The starting design was a 75-residue minibinder against a death domain-containing protein from the sponge Amphimedon queenslandica.

Target: DVELNPGPMIDDRPDISLLIQWLEPLVDWKPFGLCLVGMEEHDILKIEQEQAKIEDRKLALYSKWLSVNPKATWRDIIDVLTRLNQNKLAQDIKDHIYSDAASTMSSLSPKTSCSD

Starting design: EELVAELVISDSMSLKETLSLMKEKTGGNDEVIAKLYKIYRKSKEKYSAKFIRLRAYRVGNEYRVYFENGGKYIQ

This is the structural model for those sequences.
Amino acid sequence: DVELNPGPMIDDRPDISLLIQWLEPLVDWKPFGLCLVGMEEHDILKIEQEQAKIEDRKLALYSKWLSVNPKATWRDIIDVLTRLNQNKLAQDIKDHIYSDAASTMSSLSPKTSCSD
Amino acid sequence: EELVAELVISDSMSLKETLSLMKEKTGGNDEVIAKLYKIYRKSKEKYSAKFIRLRAYRVGNEYRVYFENGGKYIQ
């Protein structure tokens, strides 16, 4: 049997431009940030004190997380969103990842075919 | 002090187009993109302009970003 494998993009490092766009609907940024590996409560408190607008708070959160976690992935984000019962947003991000992989297949992908 | 990115954003550009241009002009440097995006949002909130120019410089171990609208610079 061929195992369906989510593309390597789910385990790719998130870039700031897509984080801004795909997490735009996120409102409860503090619980989200506290669940991210590498983020500490004092980091969240500093961001809240230093930034007034939610968009700036989210931006600072992403920037700090990416700086302290070199192994950050989209899977981490999806898992945190799912744990926080943000299932619609988690699914929307999954859909973006799958759709982007399909869109880039117009050029020959160097994806290695997996044989048994 | 070294210029590392310069871009012009028109008021007709979507968020996706704007962030894509930032990614292109910075070579995907997320630290610079975050700073550019933040000052871009500040400029759009305070000023109306058909075009805004953003510049990013490397200064020592830091990046500094600037907005130009009608010859004015903000940081």

All structures and binding changes described here were predicted computationally, and none was confirmed by measurement.

The binder met the target with two helices. On helix 1, Lys16 lay against target Gln21, Leu19 covered target Ser17, Ile20 and Gln21, and Lys23 formed a salt bridge with target Asp15. Helix 2 began with Asp30, which rested against target Asp15 and Ile16 and hydrogen-bonded to the latter's backbone. Further along, Ile33, Ala34 and Tyr37 met a hydrophobic patch made of target Ile16, Ile20 and Leu59. The far end was polar: Lys38 hydrogen-bonded to target Gln51, Arg41 paired with target Glu55 and Asp56, and Glu45 paired with target Lys53.

## Variant 1

The p.Glu17Gln + p.Glu68Leu variant looked like a better binder than the starting design in the prediction. Neither position held a lasting target contact before or after. Elsewhere, binder Asp30 sat close to the like-charged target Asp15, and binder Tyr37 lost target Leu59, so the contacts did not explain the gain. Both swaps were carried forward in the running best.

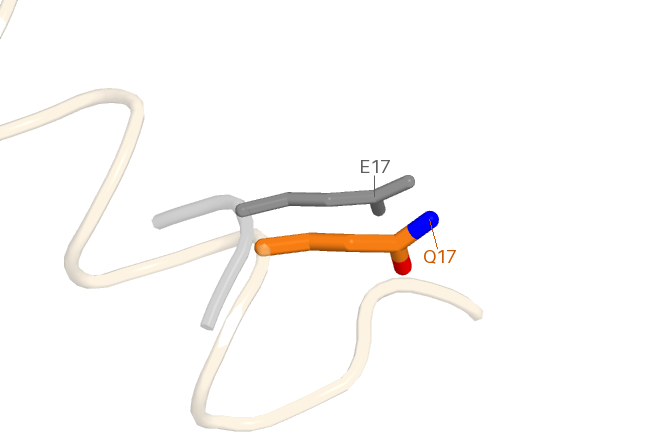
Position of p.Glu17Gln, with no target residue near enough to draw; close-ups show old side chains in gray, new ones in orange and target residues in blue. Only one of the repeated predictions is pictured each time, with dashes for its possible hydrogen bonds; a bond that most other predictions lack is treated as absent in the text.

## Variant 2

Relative to the running best, p.Val8Thr + p.Asp30Asn + p.Lys35Ala + p.Val59Asp was predicted to be detrimental to binding. Only position 30 contacted the target. Asn30 shed the charge repulsion with target Asp15, hydrogen-bonded to the backbone of target Pro14 and Ile16, and reached target Leu66, while binder Tyr37 regained target Leu59. These seemingly helpful changes left the loss unexplained. A charge in place of binder Val59 may have unsettled its strand.

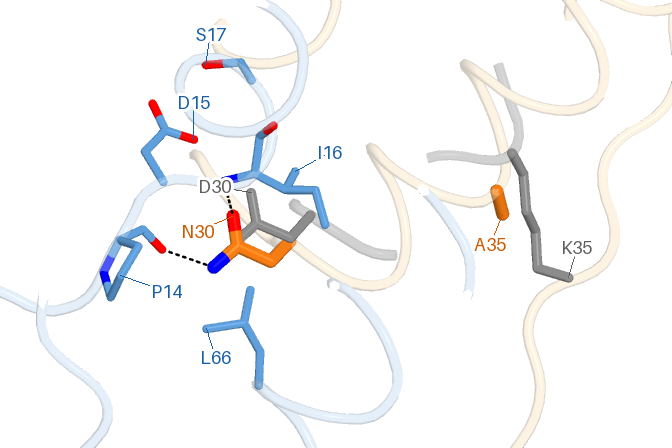
p.Asp30Asn and p.Lys35Ala, shown with target Pro14, Asp15, Ile16, Ser17 and Leu66.

## Variant 3

The takeaway for p.Leu19Ala + p.Ile33Leu was that predicted binding deteriorated sharply. No reliable binding arrangement emerged. Leu19 had covered target Ile20 and Gln21, and Ile33 had rested on target Ile16. Alanine has much less reach and leucine branches differently, so either could have loosened the hydrophobic fit.

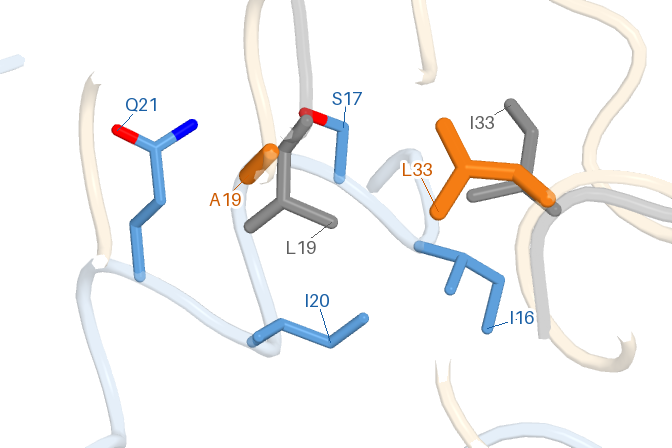
p.Leu19Ala and p.Ile33Leu, shown with target Ile16, Ser17, Ile20 and Gln21.

## Variant 4

The p.Leu19Met + p.Glu45Arg variant was modelled as a worse binder than the running best. Met19 kept target Ile20 and Gln21 and added target Ser17, and binder Leu15 reached target Ile20. Arg45, however, only grazed target Lys53, where glutamate had made a salt bridge. Trading attraction for like charges was a plausible cost, though the swaps were not separated.

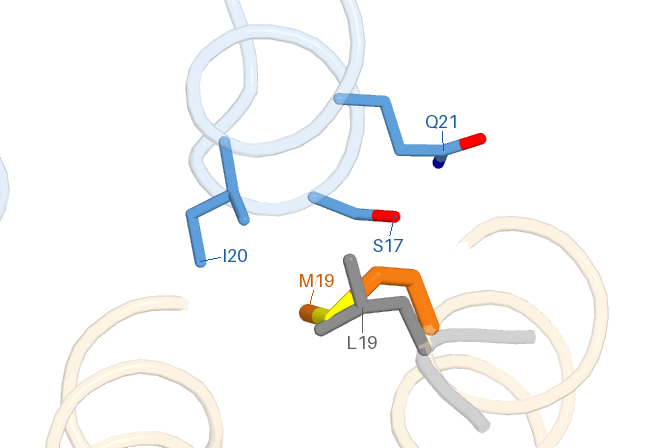
p.Leu19Met, shown with target Ser17, Ile20 and Gln21.

## Variant 5

p.Leu19Ile + p.Ile33Val + p.Arg41Gln + p.Glu45Asp was predicted to be highly detrimental to binding, and the complex could not be placed with confidence. The first two swaps reshaped side chains that had met target Ile20 and Ile16. Gln41 lacked the charge for salt bridges with target Glu55 and Asp56, and Asp45 had less reach toward target Lys53. Any of these could have contributed.

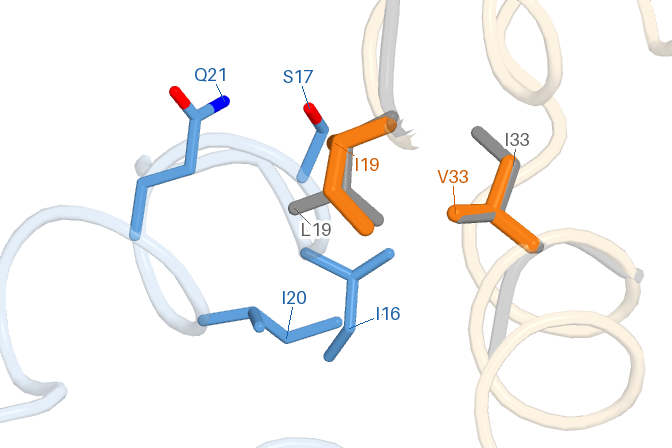
p.Leu19Ile and p.Ile33Val laid onto the earlier design's pose, with target Ile16, Ser17, Ile20 and Gln21.

## Variant 6

For p.Val8Thr + p.Lys38Tyr + p.Lys46Asp + p.Ile52Val, the takeaway was that computed binding improved. Only position 38 touched the target, exchanging lysine's hydrogen bond to target Gln51 for a tyrosine lying against target Asp56 and Leu59. A broad ring with a polar tip may suit this border between charged and hydrophobic surface.

Binder Tyr37 also regained target Leu59, and binder Leu15 gained target Ile20. Less favorably, binder Ala34 eased off target Leu59, and binder Glu45 came near the like-charged target Asp56. All four swaps joined the running best, with none individually credited.

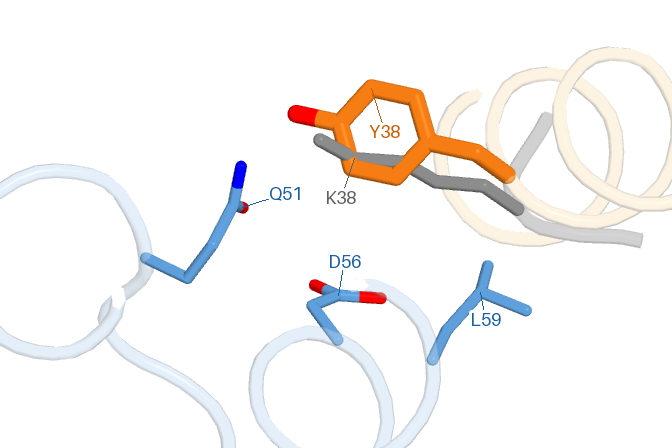
p.Lys38Tyr, shown with target Gln51, Asp56 and Leu59.

## Variant 7

The p.Asp11Ser + p.Tyr38Lys + p.Phe51Leu + p.Ile74Leu variant looked like a worse binder than the running best when modelled. Lys38 recovered the hydrogen bond to target Gln51 but gave up the ring's contacts with target Asp56 and Leu59. Binder Tyr37 lost target Leu59 too, and relief of the repulsion at binder Glu45 apparently did not compensate. The other swapped positions stayed off the interface, though they might have affected the fold.

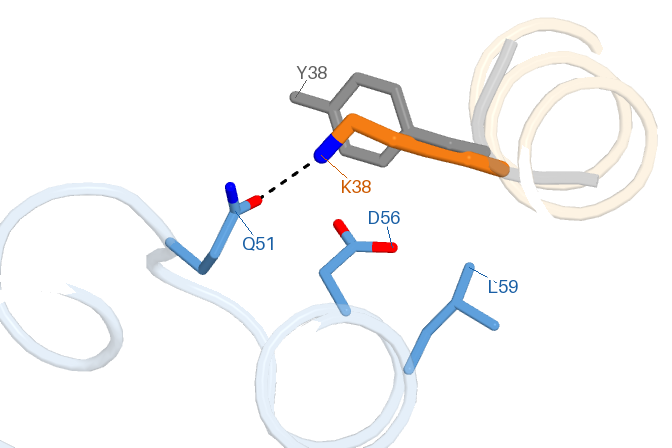
p.Tyr38Lys, shown with target Gln51, Asp56 and Leu59.

## Variant 8

p.Lys16Val + p.Leu19Phe + p.Tyr37Phe + p.Arg41Phe was expected to harm binding severely, with no dependable pose found. Lys16 and Leu19 had lain against target Gln21, and Tyr37 against target Ile20 and Leu59. The replacements were all hydrophobic, but Phe19 may have been too bulky, and Phe41 could not form arginine's salt bridges with target Glu55 and Asp56.

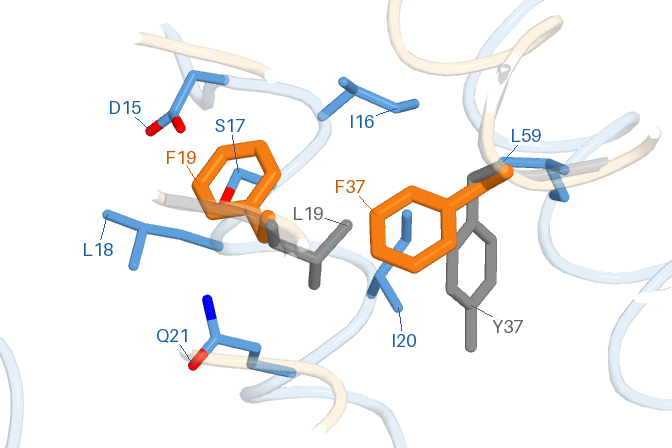
p.Leu19Phe and p.Tyr37Phe laid onto the earlier design's pose, with target residues including Ile16, Ile20, Gln21 and Leu59.

## Variant 9

With p.Leu15Ile + p.Asp30Ser + p.Ala34Leu + p.Tyr38Phe, predicted binding deteriorated greatly, and the docking became uncertain. Ala34 had only brushed target Ile16, Leu59 and Ser63, yet there may have been no room for leucine. The other swaps reshaped the side chain on target Ile20, shortened the hydrogen-bond partner of target Ile16, and removed the hydroxyl from the ring beside target Asp56.

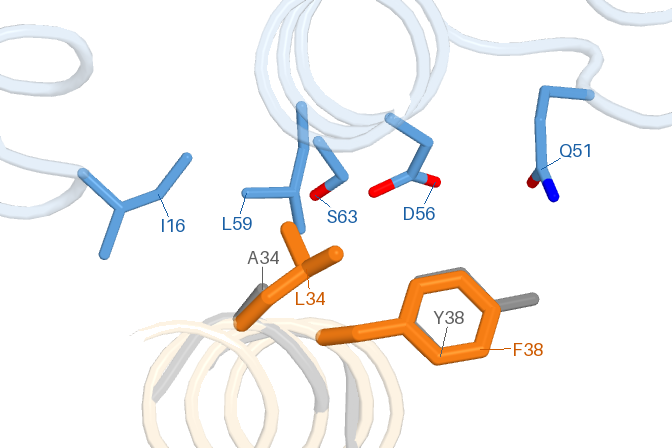
p.Tyr38Phe and p.Ala34Leu laid onto the earlier design's pose, with target Ile16, Gln51, Asp56, Leu59 and Ser63.

## Variant 10

The p.Glu31Asp + p.Arg58Lys variant looked like neither a better nor a worse binder than the running best in the prediction. Both swaps preserved charge, and neither position engaged the target before or after, which fitted the outcome. They were not carried forward.

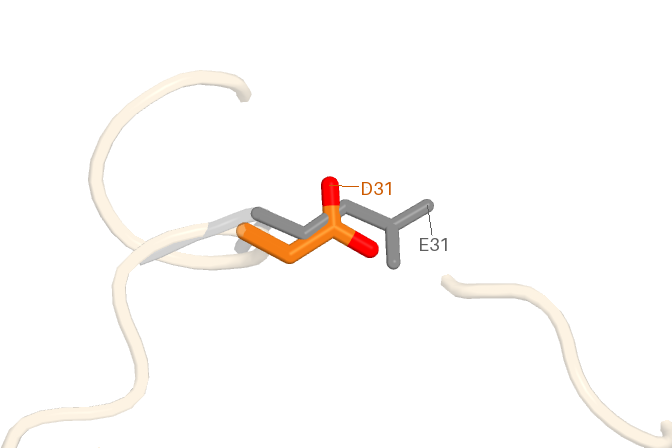
p.Glu31Asp, with no target residue near enough to draw.

## Variant 11

p.Glu1Gln + p.Tyr38Lys was computed to be detrimental to binding relative to the running best. Position 1 stayed off the interface. Lys38 hydrogen-bonded to target Gln51 and kept contact with target Asp56, but left target Leu59. Binder Ala34 regained that leucine and the repulsion at binder Glu45 eased, while binder Tyr37 lost target Leu59 and binder Leu15 lost target Ile20. Thinner hydrophobic coverage was the likely cost.

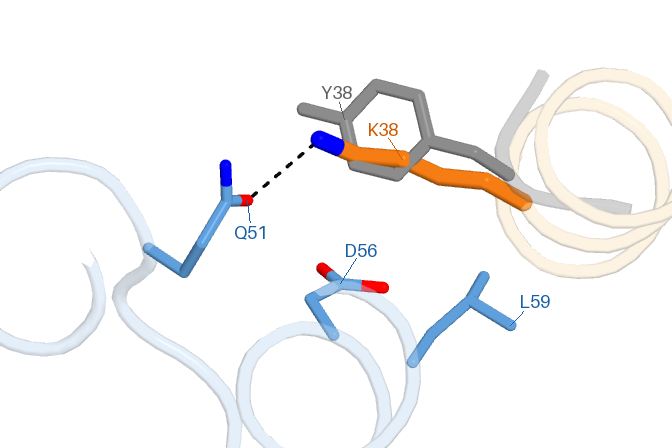
p.Tyr38Lys, shown with target Gln51, Asp56 and Leu59.

## Variant 12

The takeaway for p.Lys23Ser + p.Asp30Glu + p.Ile33Val + p.Ala34Val was a steep fall in predicted binding. No trustworthy complex was obtained. Serine could not replace Lys23's salt bridge with target Asp15, and the longer Glu30 may have been misplaced for the backbone hydrogen bond to target Ile16. The valines also altered the fit around that isoleucine, removing bulk at one position and adding it at the next.

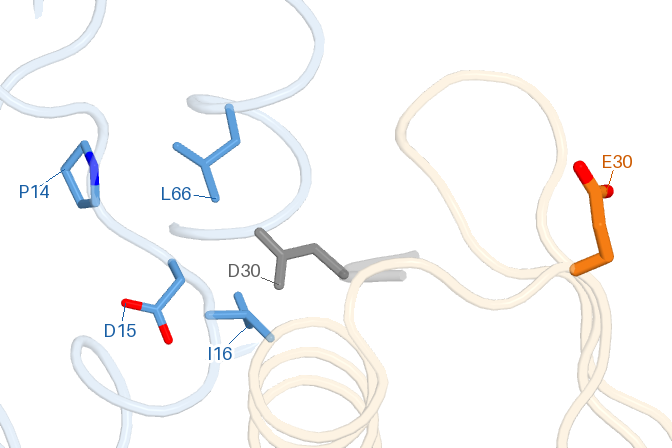
p.Asp30Glu laid onto the earlier design's pose, with target Pro14, Asp15, Ile16 and Leu66.

## Variant 13

The p.Ile39Ala + p.Ser48Asn variant was predicted to bind about as well as the running best. Neither the helix 2 position nor the loop position had a persistent target contact in either form, so even trimming an isoleucine appeared tolerable. The running best stayed unchanged.

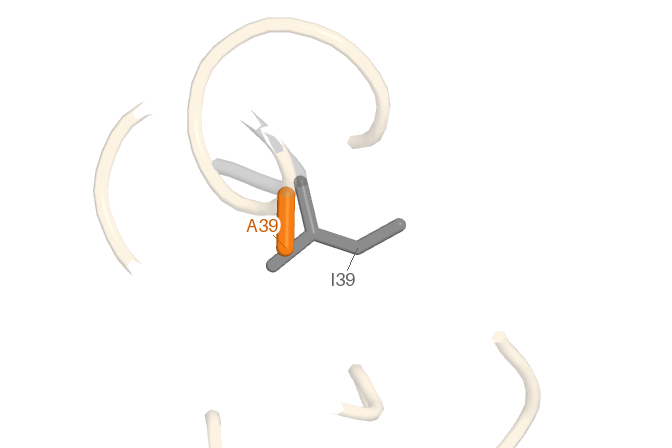
p.Ile39Ala, with no target residue near enough to draw.

## Variant 14

p.Leu15Ala + p.Lys16Arg + p.Leu19Ala + p.Glu45Asp was modelled as strongly detrimental to binding, and the binder found no convincing position. Both leucines had covered target Ile20 and Gln21, so paired alanines probably stripped helix 1 of much of its grip. The charge-preserving swaps beside target Gln21 and Asp56 could not be judged separately.

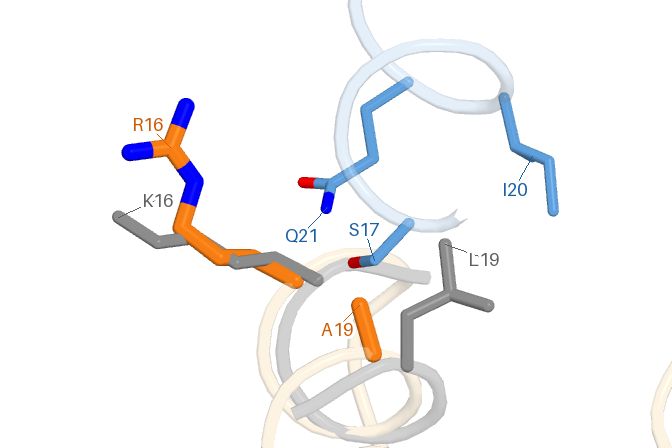
p.Lys16Arg and p.Leu19Ala laid onto the earlier design's pose, with target Ser17, Ile20 and Gln21.

## Variant 15

For p.Lys16Asn + p.Leu19Asn + p.Tyr37Phe + p.Arg41Gln, computed binding deteriorated drastically, leaving the pose unresolved. The asparagines put short polar groups where longer side chains had met target Gln21 and, for Leu19, the hydrophobic target Ile20. Gln41 removed the charge facing target Glu55 and Asp56. These losses obscured any effect of the missing hydroxyl at binder position 37.

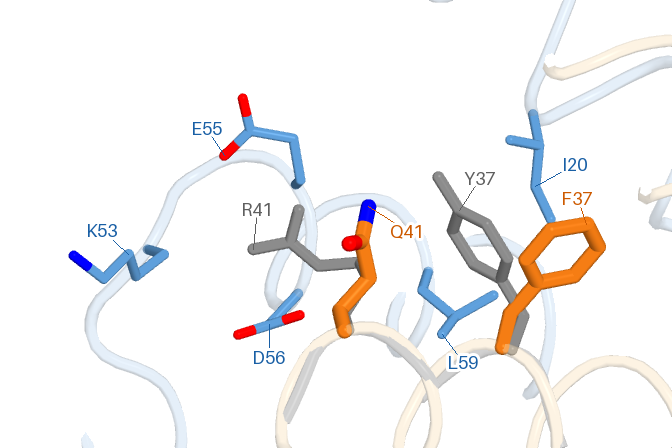
p.Arg41Gln and p.Tyr37Phe laid onto the earlier design's pose, with target Ile20, Lys53, Glu55, Asp56 and Leu59.

## Variant 16

The p.Tyr38Lys + p.Arg58Lys variant looked like a worse binder than the running best in the model. Where tyrosine had lain against target Asp56 and Leu59, Lys38 only skimmed target Gln51 and Leu59, and binder Tyr37 again lost that leucine. Position 58 was off the interface, and its swap had been tolerated in variant 10, which pointed to position 38 as the cause.

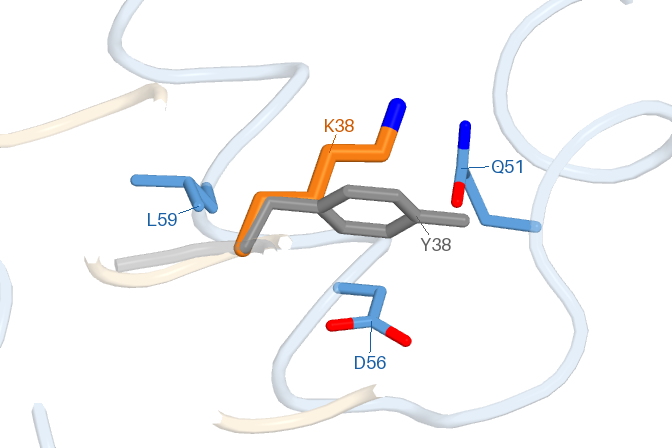
p.Tyr38Lys, shown with target Gln51, Asp56 and Leu59.

## Variant 17

p.Leu15Val + p.Lys16Glu + p.Arg41Phe + p.Glu45Met was predicted to be very damaging to binding, and yielded no credible docking. Met45 removed a like charge near target Asp56, but Phe41 removed the positive partner of target Glu55 and Asp56. On helix 1, valine offered less reach toward target Ile20, and the charge beside target Gln21 was reversed.

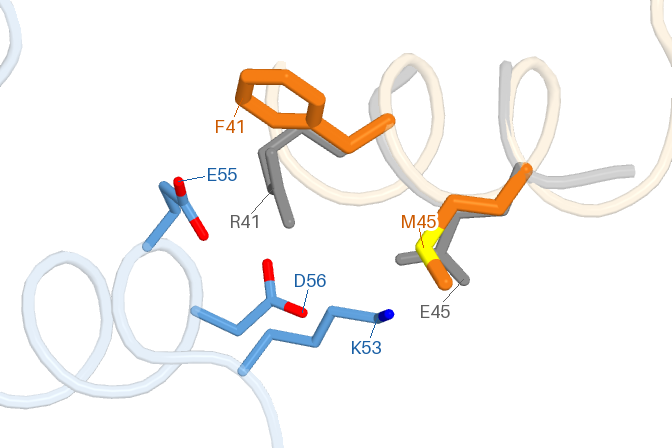
p.Arg41Phe and p.Glu45Met laid onto the earlier design's pose, with target Lys53, Glu55 and Asp56.

## Variant 18

The takeaway for p.Lys16Tyr + p.Asp30Met + p.Ile33Phe + p.Arg41Asn was that expected binding deteriorated markedly. The model settled on no reliable arrangement. Methionine could not reproduce Asp30's side-chain hydrogen bonding, and rings may have crowded target Ile16 and Gln21. Asn41 was short and uncharged where arginine had bridged target Glu55 and Asp56.

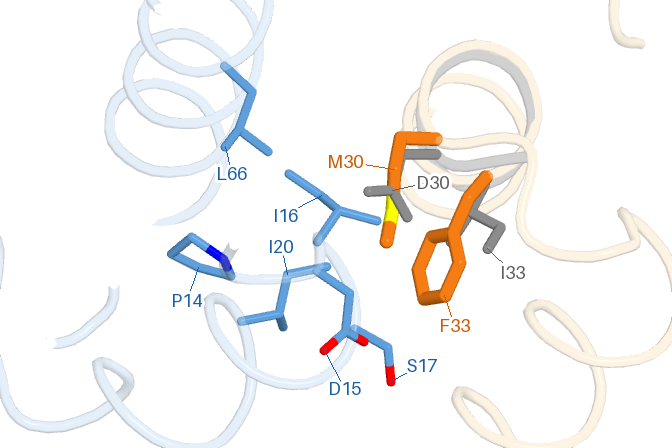
p.Asp30Met and p.Ile33Phe laid onto the earlier design's pose, with target residues including Asp15, Ile16, Ile20 and Leu66.

## Variant 19

The p.Leu15Gln + p.Lys23Val + p.Ala34Leu + p.Tyr37Phe variant was predicted to be a far worse binder than the running best, and its placement was uncertain. Gln15 brought a polar group to the position facing target Ile20, and Val23 could not form the salt bridge with target Asp15. Added bulk at position 34 and the lost hydroxyl at 37 may also have disturbed the fit near target Leu59.

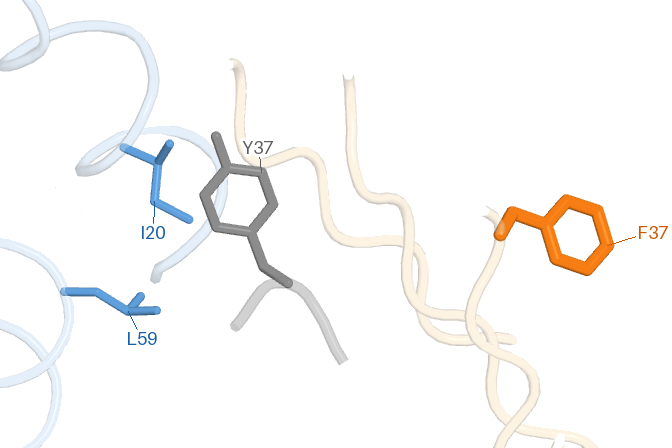
p.Tyr37Phe laid onto the earlier design's pose, with target Ile20 and Leu59.

## The final design and what the target wants

The overall best was variant 6, carrying p.Val8Thr + p.Glu17Gln + p.Lys38Tyr + p.Lys46Asp + p.Ile52Val + p.Glu68Leu. It was predicted to bind far better than the start, with a confidently modelled interface.

Final design: EELVAELTISDSMSLKQTLSLMKEKTGGNDEVIAKLYYIYRKSKEDYSAKFVRLRAYRVGNEYRVYFLNGGKYIQ

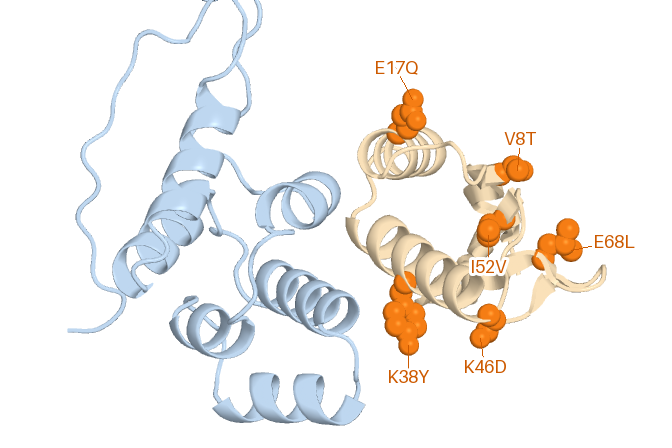
The final complex, with the target in pale blue, the binder in pale orange and side chains that differ from the start as orange spheres.

The predictions favored close hydrophobic coverage of target Ile16, Ile20 and Leu59. On the binder, that meant leucines at 15 and 19, isoleucine at 33, a small residue at 34, and tyrosines at 37 and 38. Tyr38 had the clearest support: every return to lysine lowered predicted binding and also cost Tyr37 its contact with target Leu59.

Around that patch, the favored binder kept Lys23 opposite target Asp15, Arg41 opposite target Glu55 and Asp56, and the long side chain of Lys16 against target Gln21. Asp30 supplied a short hydrogen-bonding group for the backbone of target Ile16. Glu45 was less clear-cut, having paired with target Lys53 early on but ending near the like-charged target Asp56.

The predictions argued against shrinking the hydrophobic side chains or making them polar, adding bulk at binder positions 33 and 34, and removing the positive charges at 23 and 41. Those swaps always came in groups, so the evidence concerned the interface as a whole more than any single position.